# Residue replacements in a minibinder against a bacterial DinB-like domain-containing protein

The target is a DinB-like domain-containing protein from bacteria.

Target sequence: MGAEEVVSSLVGFPPDDLPRRAFPGKWSAAEVVHHLADSEMISAIRLRRLIAEPRPVIHGYDQEAFATRLRYAGRDIQPALDALRSARATTVQLLRGMSEEEWSAAGWHTEIGLYTAERWLEIYAKHAHAHAEQIRWLRAALKNG

Starting binder sequence: GYTREELLEMYDDFYDARYEAIDEALEEGVMSPEVIALVLKLMDIADADDGFNAKAMAEYDELLSELADLVEAER

Folding the sequences together gives this model.
């Protein structure tokens, strides 16, 4: 559902507007979609490591460096949407079967500290929805600006 | 805070009437400087590296309510 909400936010978004930044210093819709795909793939691996590895170390990453160096503004968004859907689907399969022990599985995030599967869910639960709304707001800003 | 069950619902299937009100108002052109300032703050929280800890989630929720109220007042 979160992946489909992102897809829904892009229905009727003018293709030429996708790489345009509506606000100085803020990502365009295309950049947000590529961020969502990369963030989803990272979150999918983080959850797996929390369950499958003893006490993993989880590193943060520089989201602006990813956006710039991985050329978010210039790449077709469809493969990113496909990756978002697929990563979400396989992660949901894991979430459905998790035991209380697995929810308590813990590692260490270099910036946050103690990082359990429960903390993972707090971080990622709203993430796709917030960005889907951001895409809608960017569309409105470009339309009315 | 949110319970695990509430967070799982957000992860999978989510509806929030505040988003609907905001989306409609913004589409109609309700975009005063005050509205835009709140939109930018919400985007900052969503864009932050590992951004939605419990404090950030609470802040986002409060600002979202404030934005929903503001756009209704300005419509």

All structures and binding outcomes described here are computed predictions, and none comes from an experiment.

## 1. M10->R

Predicted binding strength for the M10->R variant is about level with that of the parent sequence, here the starting design. In binder helix 1, M10 rests against target A125 and forms a backbone hydrogen bond with target H129. Arginine keeps the A125 contact, loses the hydrogen bond and brings its positive charge close to target K126. Binder Y19 meanwhile gains a hydrogen bond to H129, which may offset these drawbacks. The replacement is not retained.

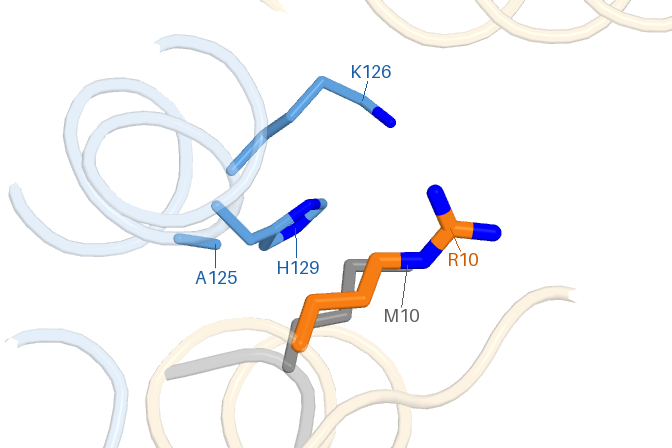
M10->R beside target A125, K126 and H129, with the old side chain in gray, the new one in orange and target residues in blue. In every panel, a dashed line is a polar contact in that particular model; the discussion ignores those that don't recur across predictions.

## 2. D12->L + L26->V

The modeled complex suggests that D12->L + L26->V leaves binding essentially unchanged from the parent sequence. In helix 1, binder D12 makes backbone hydrogen bonds with target M1 and G2, whereas leucine lies against target V92 and R96. In helix 2, shortening binder L26 to valine exchanges its contacts with target W137 and N144 for one with target A140. The new packing plausibly balances what is lost, and neither replacement is kept.

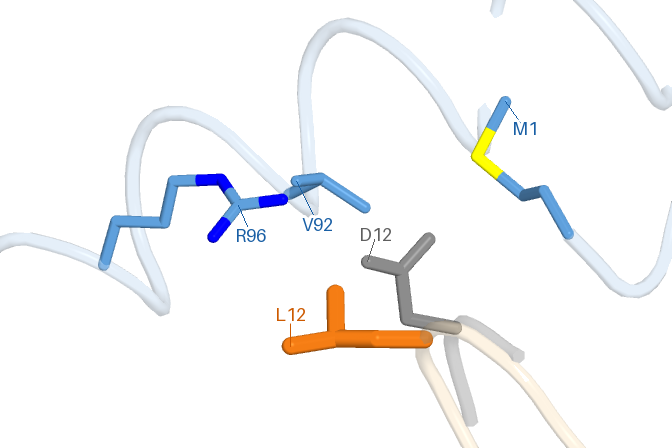
D12->L with target M1, V92 and R96.

## 3. D12->E

The binder with D12->E is predicted to be comparable to the parent sequence. Glutamate preserves the backbone hydrogen bond with target M1 but not that with G2. Its longer side chain reaches target V92 and forms a salt bridge with target R96. Since neither this charge pair nor the earlier leucine-containing variant brings an advantage, binder position 12 appears tolerant. D12 stays.

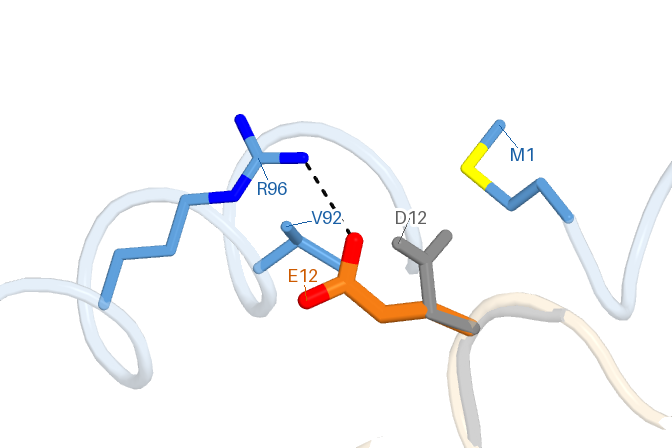
D12->E with target M1, V92 and R96.

## 4. Y11->M

With Y11->M, computed affinity for the target is maintained. Binder Y11, in helix 1, sits among target R88, V92, L95, W120, L121, Y124 and A125, and hydrogen bonds to target E40 and R88. Methionine gives up the side-chain hydrogen bonds and the V92 and Y124 contacts, but keeps the remaining packing and adds a backbone hydrogen bond with target G2. Filling this largely hydrophobic pocket may therefore matter more than the tyrosine hydroxyl does. The parent sequence is unchanged.

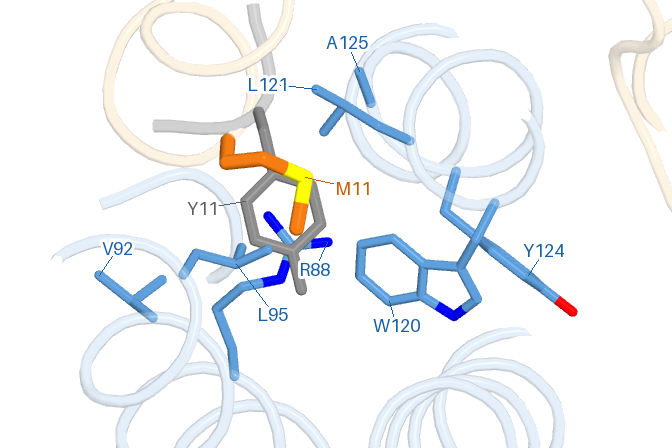
Y11->M among target R88, V92, L95, W120, L121, Y124 and A125.

## 5. Y19->F + F52->Y

The predicted effect of Y19->F + F52->Y on binding is neutral. Removing the hydroxyl from binder Y19, in helix 2, leaves the ring against target E133 and W137. Binder F52, in the loop after helix 3, contacts target I123, K126, H127 and A130. Tyrosine keeps only I123 and gains a backbone hydrogen bond with target R119, while binder Y60 loses its packing against target K126 and A130. The contacts do not explain why these losses cost so little. The pair is not carried forward.

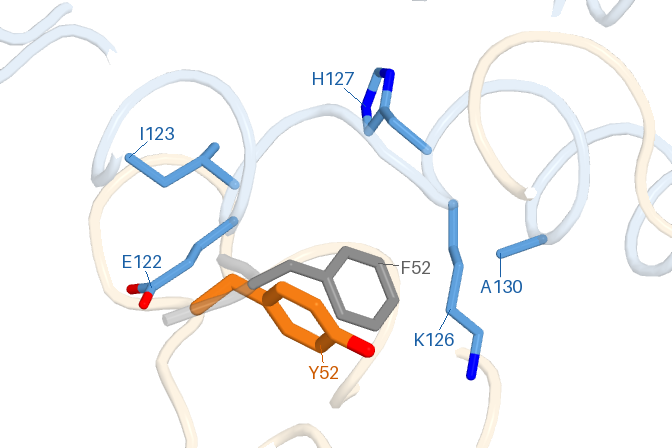
F52->Y with target E122, I123, K126, H127 and A130.

## 6. F14->V

Against the parent sequence, F14->V is modeled as roughly equivalent. Binder F14 lies in the loop after helix 1 and leans on target H129. The smaller valine still reaches that histidine, suggesting that the contact does not require an aromatic ring. F14 remains in place.

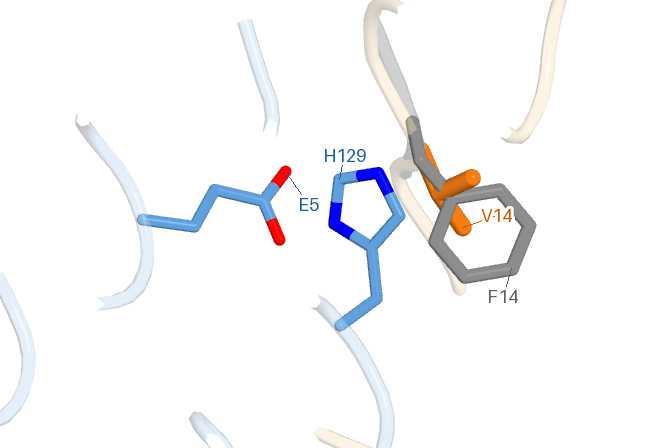
F14->V with target E5 and H129.

## 7. D13->A + L26->I

Binding strength for the D13->A + L26->I variant is expected to be close to that of the parent sequence. Trimming binder loop residue D13 to alanine nearly removes its contact with target M1. Isoleucine at binder position 26 preserves the packing against target W137 and the backbone hydrogen bond with target N144, and also reaches target A140. As in round 2, binder D23 exchanges a hydrogen bond to W137 for a salt bridge with target R136, so helix 2 may have alternative arrangements of similar value. Neither replacement is adopted.

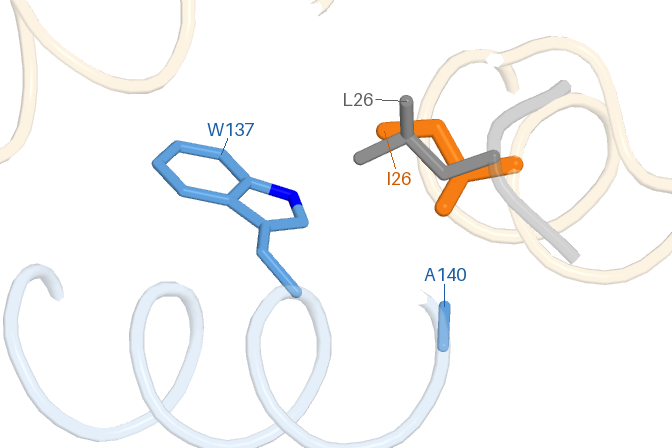
L26->I with target W137 and A140.

## 8. L7->I + M31->I

The modeled complex suggests that L7->I + M31->I greatly loosens binding relative to the parent sequence. Binder L7, in helix 1, lies against target L121, E122 and A125. Isoleucine no longer reaches A125, and binder M10 loses that contact too. In the loop after helix 2, binder M31 covers target A140 and A141, whereas isoleucine only grazes target N144.

Isoleucine branches next to the backbone and may fit these small alanine surfaces less well than leucine or flexible methionine. The loss cannot be assigned to either replacement alone, and both are discarded.

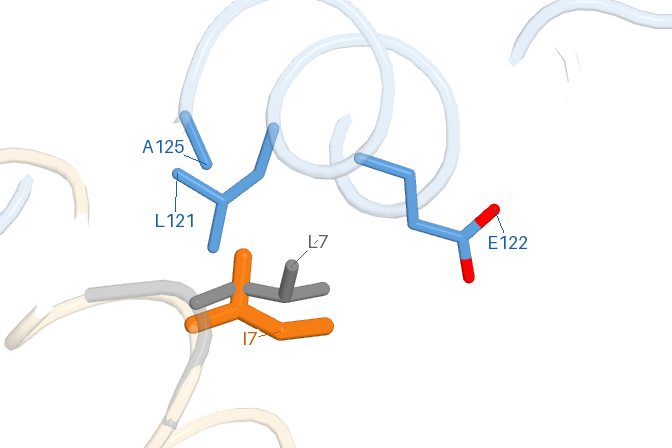
L7->I with target L121, E122 and A125.

## 9. V39->L

The binder with V39->L is predicted to bind more strongly than the parent sequence. Binder position 39, in helix 3, contacts target W137 both before and after the replacement. Leucine reaches farther and is generally better suited to a helix than valine, so it may sit more snugly against the indole ring. The contacts alone do not establish this, and some are lost, including those of binder I22 with W137 and binder M31 with target A140. V39->L becomes part of the parent sequence.

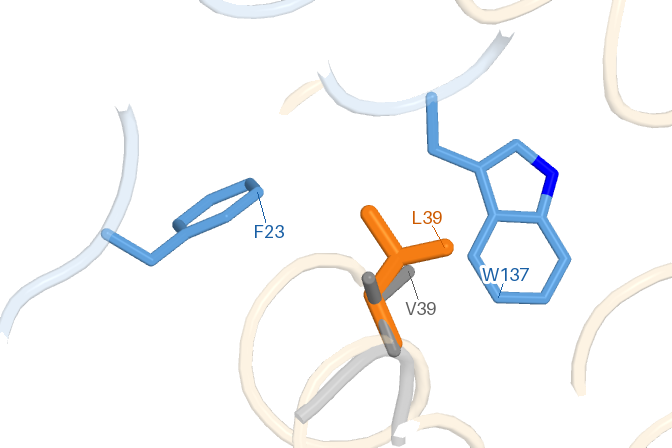
V39->L with target F23 and W137.

## 10. L8->V + A54->S

With L8->V + A54->S, predicted affinity stays about the same as for the new parent sequence. In helix 1, valine keeps the contacts of binder L8 with target W103 and L121 but loses target L95. In helix 4, serine at binder position 54 adds a side-chain hydrogen bond to the existing backbone one with target E122. The changes may be individually minor or may cancel, and neither is retained.

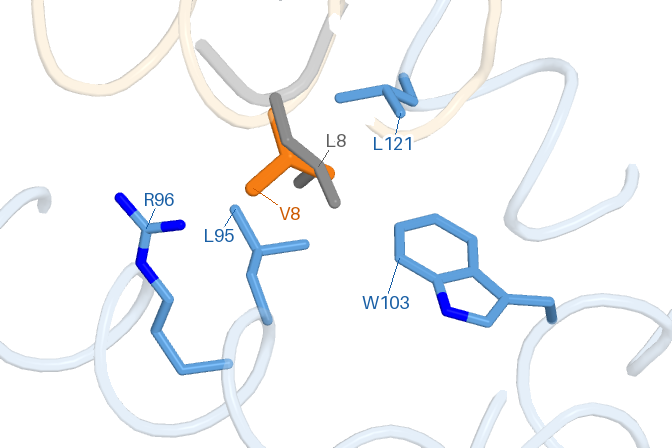
L8->V with target L95, R96, W103 and L121.

## 11. Y19->E + D49->G

The computed effect of Y19->E + D49->G is favorable for binding. Binder Y19 lies against target E133 and W137. Glutamate leaves W137 and instead contacts and hydrogen bonds to target H129, despite sitting near the like-charged E133. In the loop after helix 3, binder D49 rests on target Q63, which glycine only brushes. Elsewhere, binder E27 gains a salt bridge with target R139, and binder Y11 a backbone hydrogen bond with target A125.

The new polar contacts could explain the gain, as could greater loop freedom from glycine, but the two replacements are not tested separately. Both join V39->L in the parent sequence.

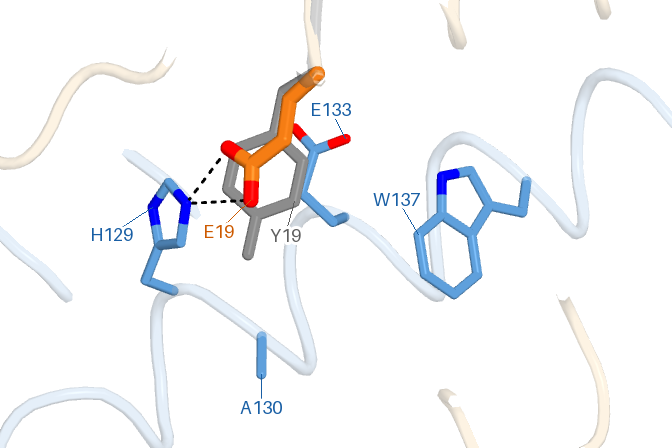
Y19->E with target H129, A130, E133 and W137.

## 12. A54->N

Compared with the parent sequence, A54->N is predicted to be equivalent. Asparagine at binder position 54 keeps the backbone hydrogen bond with target E122 and adds packing against the same residue. Together with the serine in round 10, this suggests that extra side-chain contact with E122 offers little. A54 is kept.

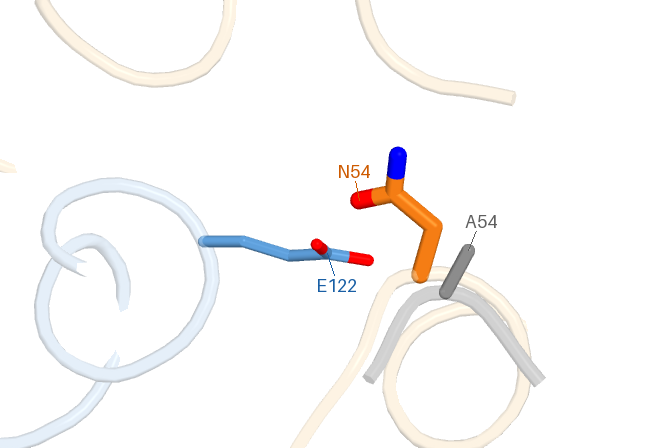
A54->N with target E122.

## 13. M43->S + A46->H

Modeled binding strength for the M43->S + A46->H variant is lower than for the parent sequence. Binder M43, in helix 3, spans target F23, K26, Q134 and W137, while the short, polar serine makes only glancing contact there. One turn along, binder A46 scarcely meets the target, and histidine settles against target A130. Losing the methionine's broad packing is a plausible cause, although the added bulk of histidine may also contribute. Both replacements are dropped.

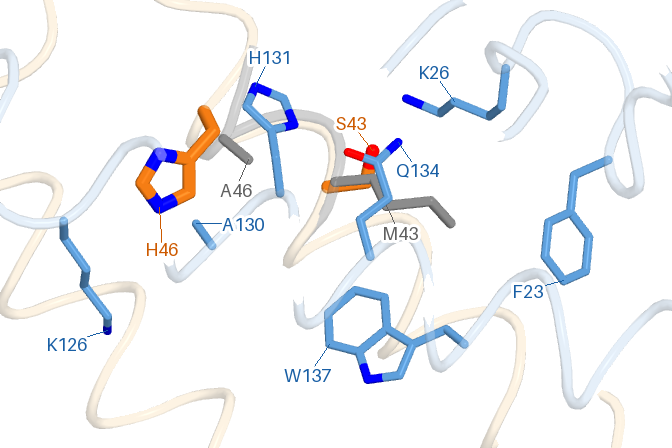
M43->S + A46->H with target F23, K26, K126, A130, H131, Q134 and W137.

## 14. I22->F

The modeled complex suggests that I22->F weakens binding relative to the parent sequence. At this position in binder helix 2, both side chains only skim target W137, so the ring adds no substantial contact. Binder E19 loses its packing against target H129 and E133, and binder Y11 its backbone hydrogen bond with target A125, though helix 1 gains other contacts. The larger residue may act indirectly by shifting how the helices sit. I22 stays.

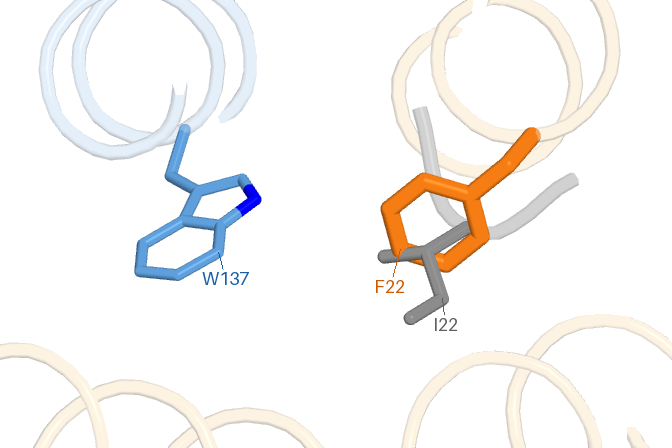
I22->F with target W137.

## 15. R4->I + D50->Y

The binder with R4->I + D50->Y is expected to bind more weakly than the parent sequence. Binder R4, in helix 1, forms salt bridges with target E100 and E118 and lies against target W103. Isoleucine touches W103 and E118 but cannot pair with a charge. Binder loop residue D50 forms a salt bridge with target R46 and a hydrogen bond with target H109. Tyrosine instead lies along target H109, E111 and I112 and hydrogen bonds to E111. The new contacts apparently fail to repay the lost charge pairs, though the share of each site is unknown. Neither replacement is kept.

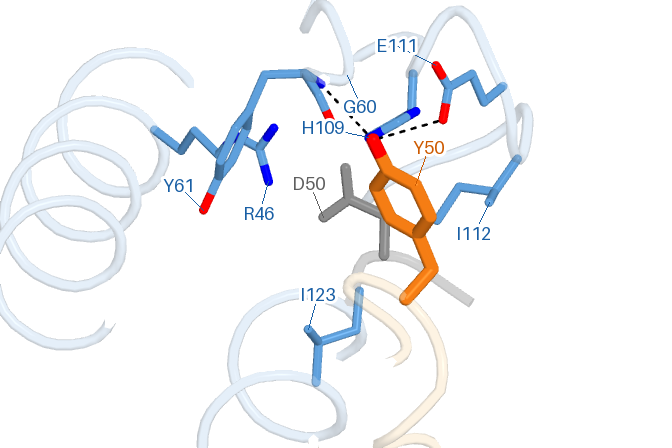
D50->Y with target R46, G60, Y61, H109, E111, I112 and I123.

## 16. R4->H + L8->V

With R4->H + L8->V, predicted affinity falls below that of the parent sequence. Histidine at binder position 4 contacts target W103 and hydrogen bonds to target E118, but it is shorter than arginine and mostly uncharged, and the salt bridges disappear. Valine at binder position 8 keeps contact with target W103 and L121 and adds target L95. Because L8->V is tolerated in round 10, albeit in another background, the loss of R4 is the likelier cause. The parent sequence stands.

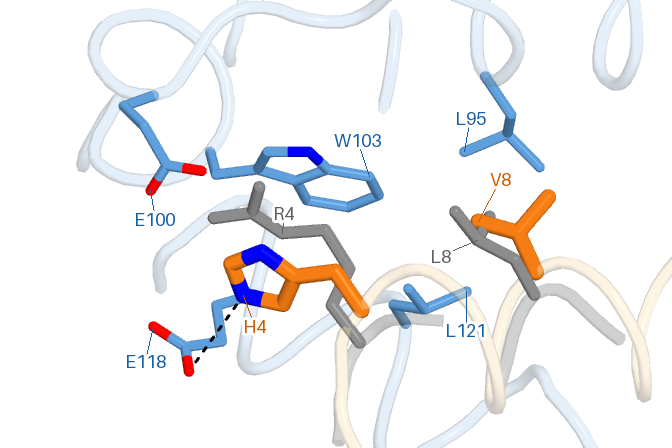
R4->H + L8->V with target L95, E100, W103, E118 and L121.

## Final design and what the predictions favor

The best design carries Y19->E + V39->L + D49->G. It is predicted to bind better than the starting design, and its interface is modeled with confidence.

Final binder sequence: GYTREELLEMYDDFYDAREEAIDEALEEGVMSPEVIALLLKLMDIADAGDGFNAKAMAEYDELLSELADLVEAER

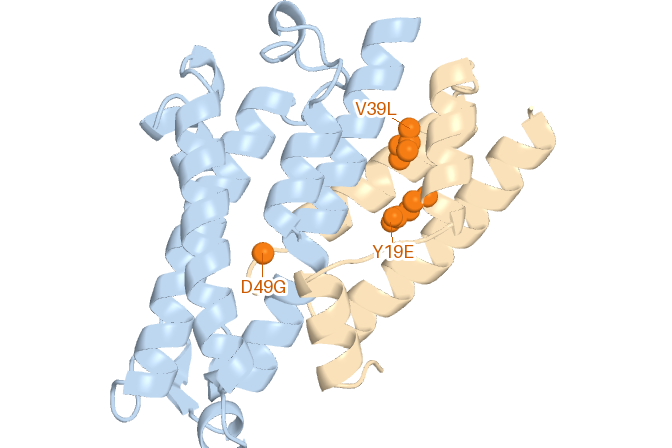
The final complex, with the target in pale blue, the binder in pale orange and the side chains that differ from the start as orange spheres.

The predictions favor nonpolar coverage of target W137 by binder L26, L39, L42 and M43. Leucine at position 39 is the only replacement that improves predicted binding by itself. Helix 1 supplies a second hydrophobic patch, with binder L7 and L8 against target L121 and a large side chain, tyrosine or methionine, at position 11.

Around these patches, the models favor complementary charges: binder R4 facing target E100 and E118 and, less certainly, binder D50 facing target R46. Binder E19, beside target H129, is favored in combination with binder G49. Binder positions 10, 12, 14 and 54 accept the single replacements tried without a clear predicted change.

The predictions argue against phenylalanine at binder position 22 and against removing the charge at position 4. They also disfavor serine at 43 combined with histidine at 46 and, most strongly, isoleucine at both 7 and 31, where the original leucine and methionine reach the target's alanine surfaces.